Swaps at a nanobody interface with a barstar family protein

The target is a barstar family protein from Bacteroidaceae, and the binder is a nanobody; residues are numbered sequentially along each chain as shown.

Target sequence: MKIIILNGKEQKTPTEVYNYIYEQLNDGYLLGKNAYALWDFLTTGVERPFKIKWINTEFFAQNNPQDFELLKELFNKLVNFDIEMKLDKKFEFSSNNISD

Starting nanobody, the first baseline: QVQLQESGGGLVQPGGSLRLSCAASGLSVSYLSVGWFRQAPGKEREFVAMISNLGGSTDYADSVKGRFTISRDNGKNTVYLQMDSLKPEDTAVYYCAATVHPRGPFNLPETYNSWGQGTQVTVSS

Folding the sequences together gives this model.
Amino acid sequence: MKIIILNGKEQKTPTEVYNYIYEQLNDGYLLGKNAYALWDFLTTGVERPFKIKWINTEFFAQNNPQDFELLKELFNKLVNFDIEMKLDKKFEFSSNNISD
Amino acid sequence: QVQLQESGGGLVQPGGSLRLSCAASGLSVSYLSVGWFRQAPGKEREFVAMISNLGGSTDYADSVKGRFTISRDNGKNTVYLQMDSLKPEDTAVYYCAATVHPRGPFNLPETYNSWGQGTQVTVSS
Repeated sequence: MKIIILNGKEQKTPTEVYNYIYEQLNDGYLLGKNAYALWDFLTTGVERPFKIKWINTEFFAQNNPQDFELLKELFNKLVNFDIEMKLDKKFEFSSNNISD
Repeated sequence: QVQLQESGGGLVQPGGSLRLSCAASGLSVSYLSVGWFRQAPGKEREFVAMISNLGGSTDYADSVKGRFTISRDNGKNTVYLQMDSLKPEDTAVYYCAATVHPRGPFNLPETYNSWGQGTQVTVSS
């Protein structure tokens, strides 16, 4: 299973997050650097199973709060989407919690 | 496979209001980007409004901004188009459209792969 580790200390902007995911799962050259392109890619272009683990999220979230919430929504929605599609092998997502 | 059914069309006087419904089946509406389009006689289909499947972002055609409001009710698996301050030029067949995978601009019909059959809105002066 492919595991992608996003690190808030390394990917500090939304563009850096998109680029890193694409580099890990594709060469990233032809894909849009926005949440809708990422959603399309992760739902149709990536073989299951795979996992995204997001660590040190506070370093990304404090400077990109709206994009952080949007990407968390995306990843959580993708987990639920694979479940509702009744896939045998599924996408998994985890992140460290940010208290306050 | 996603199926869409519009309702709520009818005849209304200028300045009146209608609420259109787009009921989805086959998939939760929370995974769908939904757009409303309209087509008046002798004209091409035009974009009216959309609500995205991520972040709940909305957009409107300039001609309807401030008068129309799109919303989603996940519990009823339905997207609504509230139409206020209706004008004769709003007269058209209104279509809802949806996609899980928006692969183009939201204001283009080609971005959507599921379509309802339409509901008539007539604003009579």

The structures and the effects described here were all computed, with each predicted complex judged at its binding interface, and none of them was measured.

The first round was S52R, in the second binding loop (CDR2) of the nanobody. S52 packed against the target's Y36 and formed a hydrogen bond with it. The swap came out level with the baseline in the prediction, so S52 stayed. R52 still lay against Y36 but without the hydrogen bond. Nearby, the binder's L54 gained a contact with target E73, while the binder's F106 lost its contact with Y36. These gains and losses may roughly have cancelled.

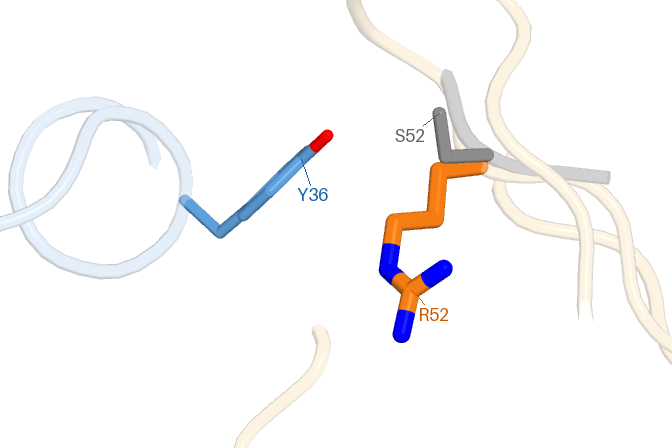
S52R, with the old side chain in gray, the new one in orange and target residue Y36 in blue. Each close-up shows one of several predicted models, with close polar atoms joined by dashes; the text follows the consensus of the predictions, so the two can differ.

The next round, F106L, was in the long third loop (CDR3), where F106 packed its aromatic ring on Y36 of the target. The swap scored below the baseline and was dropped. L106 had no steady contact with the target, and the hydrogen bond between the binder's S52 and Y36 disappeared as well. Leucine is smaller than phenylalanine and has no ring, which probably left it a poorer partner for the tyrosine.

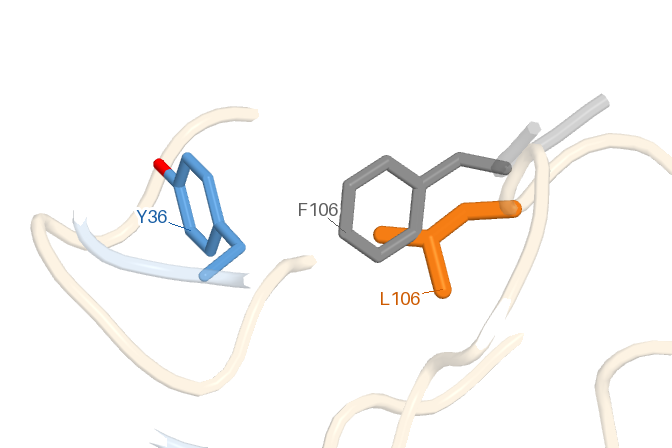
F106L in CDR3, shown with target residue Y36.

Y31F turned to the first loop (CDR1). Y31 packed on K77, F81 and E84 of the target, and it also formed a hydrogen bond with E84. The swap removes only the hydroxyl group and keeps the ring. It was superior to the baseline by the score, and F31 was carried forward. The hydrogen bond to E84 was gone, but the ring kept its three packing contacts and added one with N80. The likely reading is that the aromatic surface matters more here than the hydroxyl.

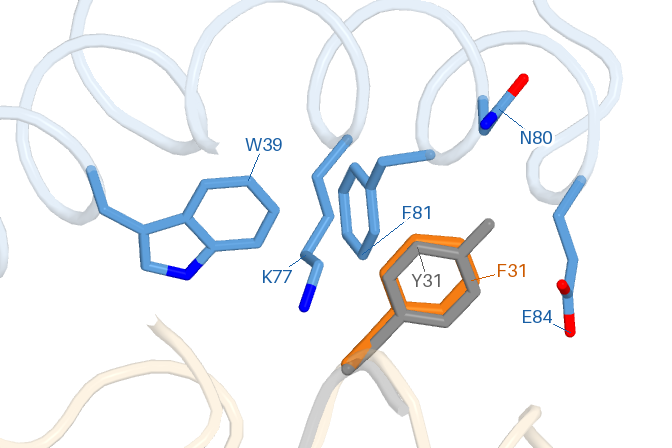
Y31F in CDR1, shown with target residues W39, K77, N80, F81 and E84.

The same position was then tried with a larger ring, F31W. In the new baseline, F31 packed on K77, N80, F81 and E84 of the target. The swap was expected to hurt badly, and F31 was kept. With W31 in place, the prediction no longer settled on a trustworthy placement of the nanobody, so there are no new contacts to interpret. Tryptophan is bulkier than phenylalanine, and it may simply have been too large for the space.

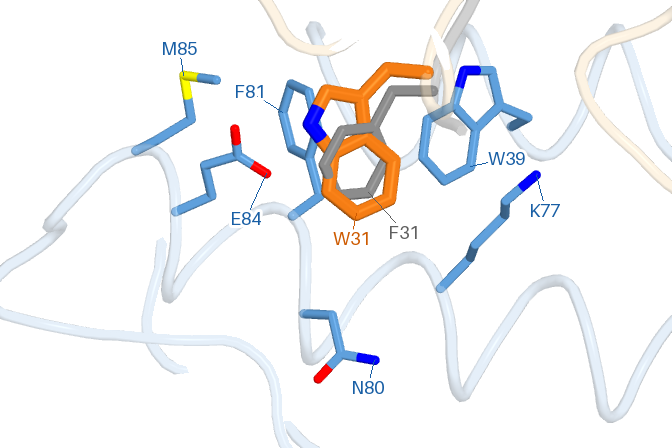
F31W in CDR1, shown with target residues W39, K77, N80, F81, E84 and M85.

In the H101N round, the swap was in CDR3. H101 packed on target residues D40 and T44 and formed a hydrogen bond with T43. The swap came out ahead in the prediction, and N101 joined F31 in the baseline. N101 kept the contact with D40 and the hydrogen bond to T43 but gave up T44. Asparagine is a smaller polar residue that can still form the hydrogen bond; why it should be better than histidine, the contacts do not show.

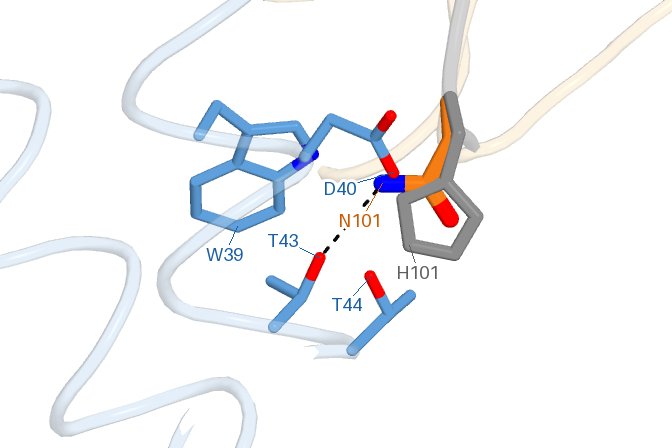
H101N in CDR3, shown with target residues W39, D40, T43 and T44.

V100F changed the neighboring residue. V100 packed on W39 and F81 of the target, and its backbone formed a hydrogen bond with W39. The swap scored below the baseline, and V100 stayed. F100 preserved all of these contacts and added packing on T43. Elsewhere, however, the binder's L27 lost its contact with target E84, and L54 lost its backbone hydrogen bond to Y36. The larger side chain may have disturbed how the other loops sat.

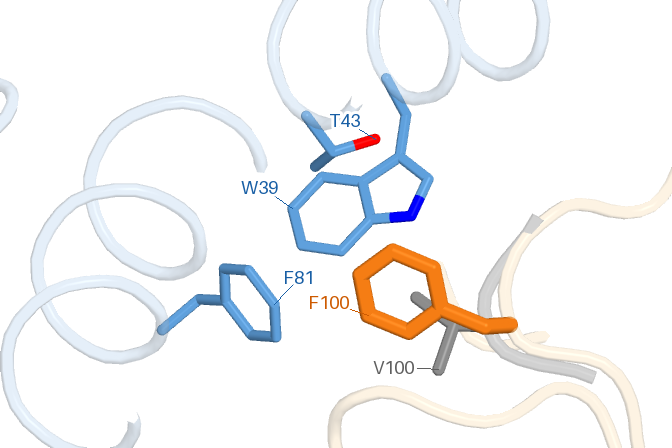
V100F in CDR3, shown with target residues W39, T43 and F81.

L27D went back to CDR1, where L27 packed on E84 of the target. The swap was far inferior by the score and was not kept. D27 made no steady contact. The backbone hydrogen bonds from the binder's S28 to E84 and from S30 to K77 were lost, as was the packing of V100 on F81, although F31 gained a contact with W39. Aspartate and glutamate are both negatively charged, so repulsion between D27 and E84 is a plausible cause.

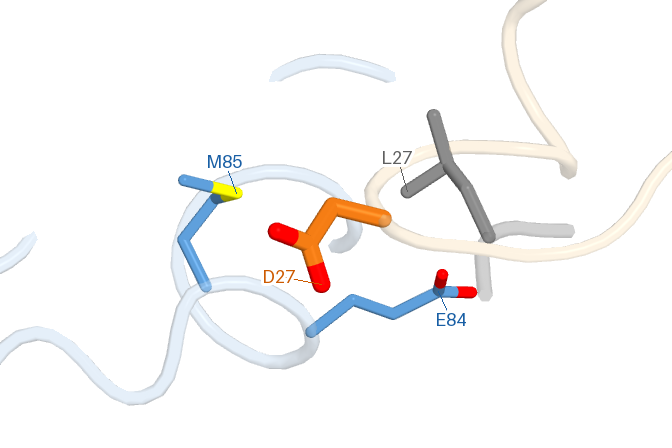
L27D in CDR1, shown with target residues E84 and M85.

S30Q was also in CDR1. S30 met the target through its backbone, which formed a hydrogen bond with K77. The swap scored about even with the baseline, and S30 was retained. Q30 made the same backbone hydrogen bond, and its longer side chain added no steady contact. That would fit a position where the backbone does the work and the side chain counts for little.

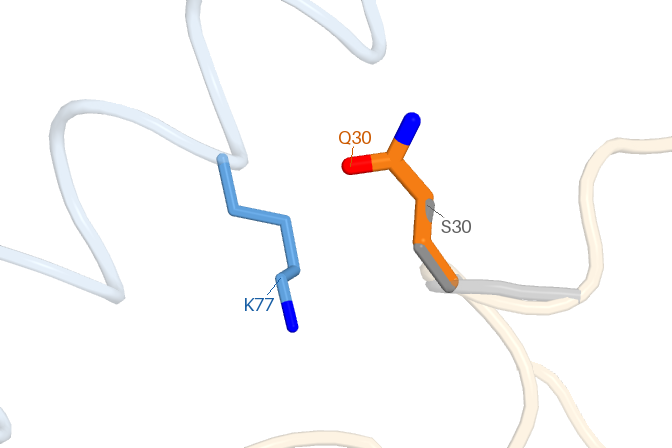
S30Q in CDR1, shown with target residue K77.

N101S revisited the CDR3 position where asparagine now packed on target D40 and formed a hydrogen bond with T43. The swap came out behind in the prediction, and N101 remained. On paper S101 did more: it formed hydrogen bonds with both D40 and T43 and still packed on D40. The binder's L27 also gained F81, and its R103 gained a hydrogen bond to T44. The contacts therefore do not explain the result.

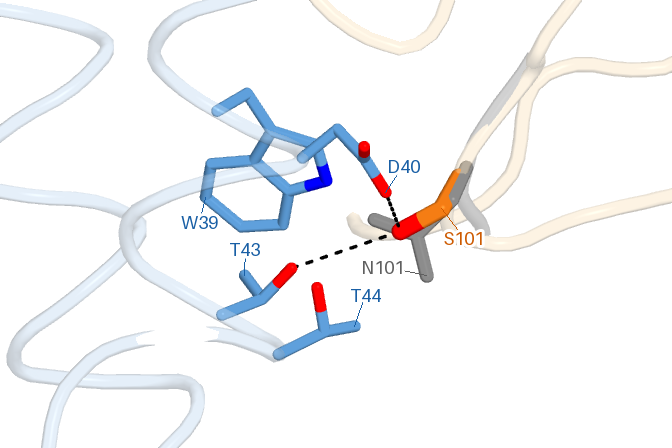
N101S in CDR3, shown with target residues W39, D40, T43 and T44.

S52I returned to CDR2, where S52 packed on target Y36 and formed a hydrogen bond with it. The swap was expected to hurt, and the serine stayed. I52 packed on Y36 but could not form a side-chain hydrogen bond. The backbone hydrogen bond from the binder's L54 to Y36 was lost too, while N101 gained one to D40. A bulky, nonpolar side chain may suit this spot beside the tyrosine poorly.

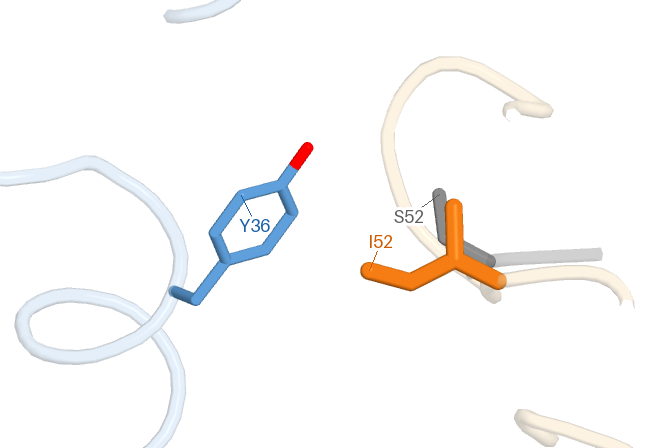
S52I in CDR2, shown with target residue Y36.

G55S was a small change in the same loop. G55 has no side chain, and it met the target through a backbone hydrogen bond to E73. The swap was inferior to the baseline by the score, so the glycine stayed. S55 lost that hydrogen bond and made only slight contact with Y36 and L70 of the target. The binder's L54 again lost its backbone hydrogen bond to Y36. Even a small side chain may be enough to push the loop out of place.

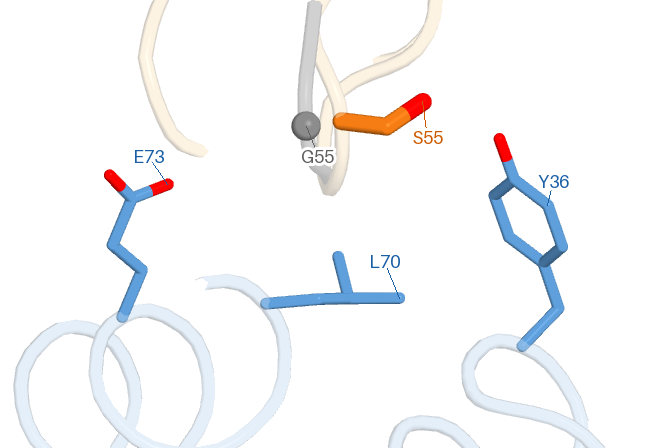
G55S in CDR2, shown with target residues Y36, L70 and E73.

G55Y put a large aromatic residue at the same position, again in place of the glycine whose backbone was hydrogen-bonded to target E73. This swap, too, scored below the baseline and was set aside. Y55 packed on A35 and L70 of the target, and the binder's F31 reached W39. Against that, the hydrogen bond to E73 was lost, and L54 no longer packed on L74. The new packing evidently did not make up for what the loop gave up.

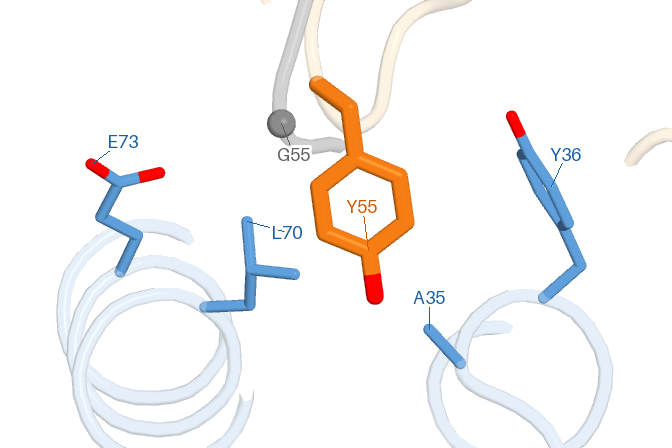
G55Y in CDR2, shown with target residues A35, Y36, L70 and E73.

S52G removed the side chain at position 52, along with its packing on target Y36 and its hydrogen bond to that residue. The swap was expected to help, and G52 entered the baseline beside F31 and N101. G52 itself hardly met Y36, but two of its neighbors in the nanobody now formed hydrogen bonds with that tyrosine: N53 through its backbone, and S57. Taking away the side chain may have given them room to do so.

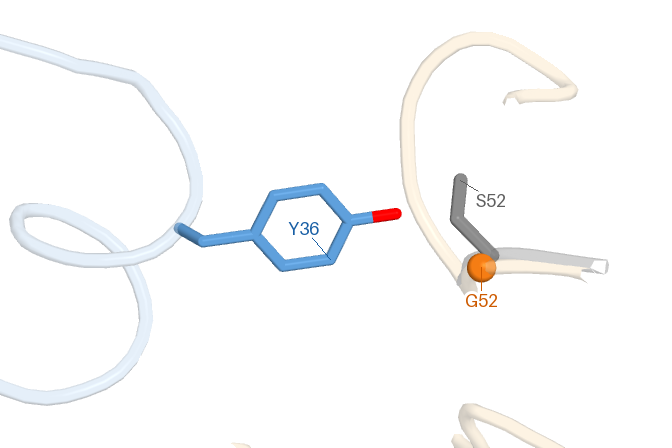
S52G in CDR2, shown with target residue Y36.

N53M came next in the same loop. The backbone of N53 formed hydrogen bonds with Y36 and K77 of the target. The swap was no better or worse than the baseline by the score, and N53 was kept. M53 held both hydrogen bonds and packed on Y36 and W39. The binder's L54 let go of W39 and took up E73, and N101 gained a hydrogen bond to D40. Methionine's contact with W39 may largely have replaced leucine's.

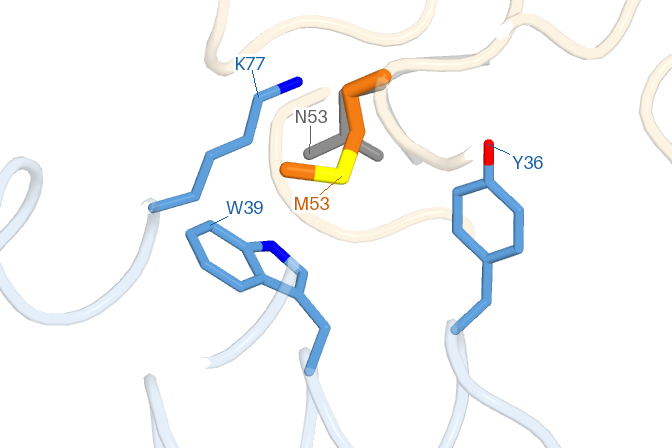
N53M in CDR2, shown with target residues Y36, W39 and K77.

N101T tried another small polar residue in CDR3, where N101 packed on target D40 and was hydrogen-bonded to T43. The swap matched the baseline in the prediction, which was left unchanged. T101 still packed on D40 but lost the hydrogen bond to T43, while the binder's R103 gained one to T44. One polar contact may have offset the other.

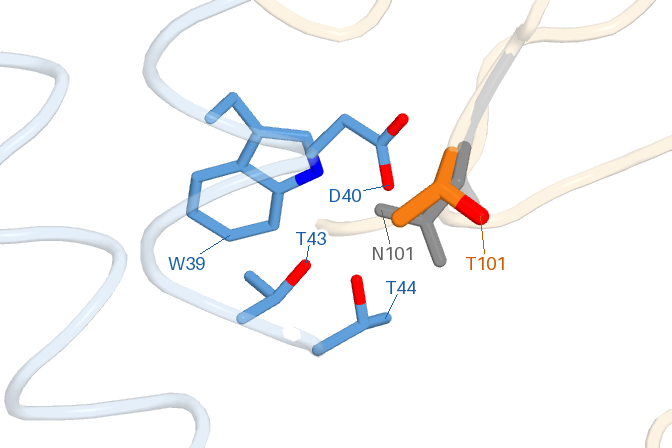
N101T in CDR3, shown with target residues W39, D40, T43 and T44.

S33R was in CDR1, where S33 only grazed Y36 of the target. The swap scored far below the baseline and was rejected. The prediction gave no reliable placement for the nanobody carrying R33, so its contacts cannot be read. A long, charged side chain in place of a small one probably had no room there.

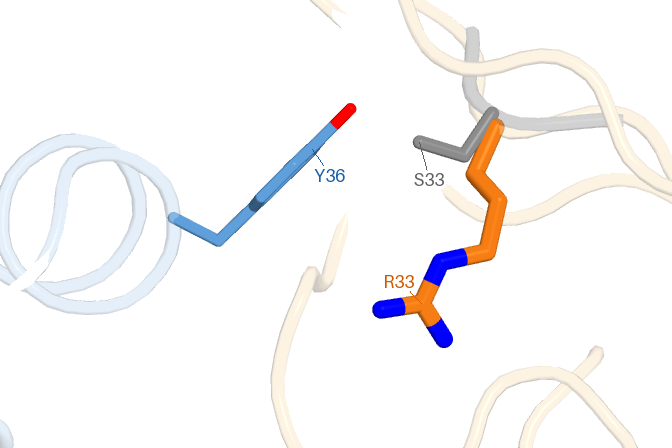
S33R in CDR1, with the variant laid onto the earlier design's pose and target residue Y36 shown.

The best design overall was therefore the one carrying Y31F, H101N and S52G, and it scored far above the starting nanobody.

Final nanobody: QVQLQESGGGLVQPGGSLRLSCAASGLSVSFLSVGWFRQAPGKEREFVAMIGNLGGSTDYADSVKGRFTISRDNGKNTVYLQMDSLKPEDTAVYYCAATVNPRGPFNLPETYNSWGQGTQVTVSS

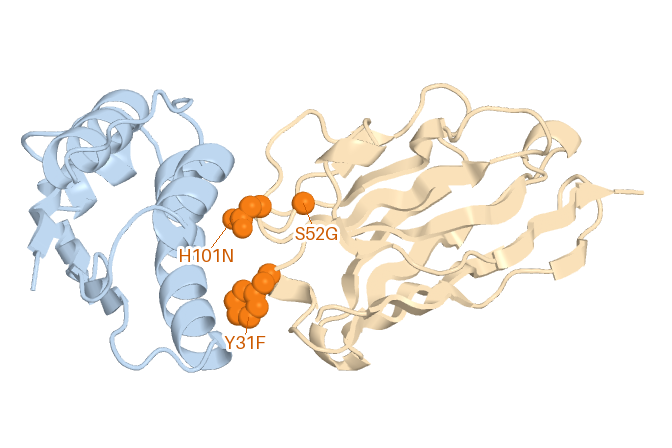
The whole final complex, with the target in pale blue, the nanobody in pale orange and the side chains that differ from the start as orange spheres.

The predictions favor a binder that covers the target's helical surface around Y36, W39, D40, K77, F81 and E84 with all three loops. Position 31 wants an aromatic ring of phenylalanine's size: the hydroxyl of tyrosine was dispensable, and tryptophan was too much. Position 27 favors a nonpolar residue over a negative charge beside E84. At position 100, valine did better than the larger phenylalanine, and at position 33 a small residue should not give way to arginine.

In CDR2, glycine was best at position 52, arginine did no harm to the starting design, and isoleucine was worse than serine. Position 55 should stay glycine, since both serine and tyrosine cost the backbone hydrogen bond to E73. Positions 30 and 53 tolerated the swaps tried, as their backbones kept their hydrogen bonds.

In CDR3, position 101 suits a small polar residue, with asparagine or threonine preferred to serine for reasons the contacts leave open. Phenylalanine was better than leucine at position 106, though its contact with Y36 was also lost in the S52R round without a lower score. R103 formed a salt bridge with D40 in both the first and the final design; opposite charges make that a sensible pairing to keep, but no swap tested it.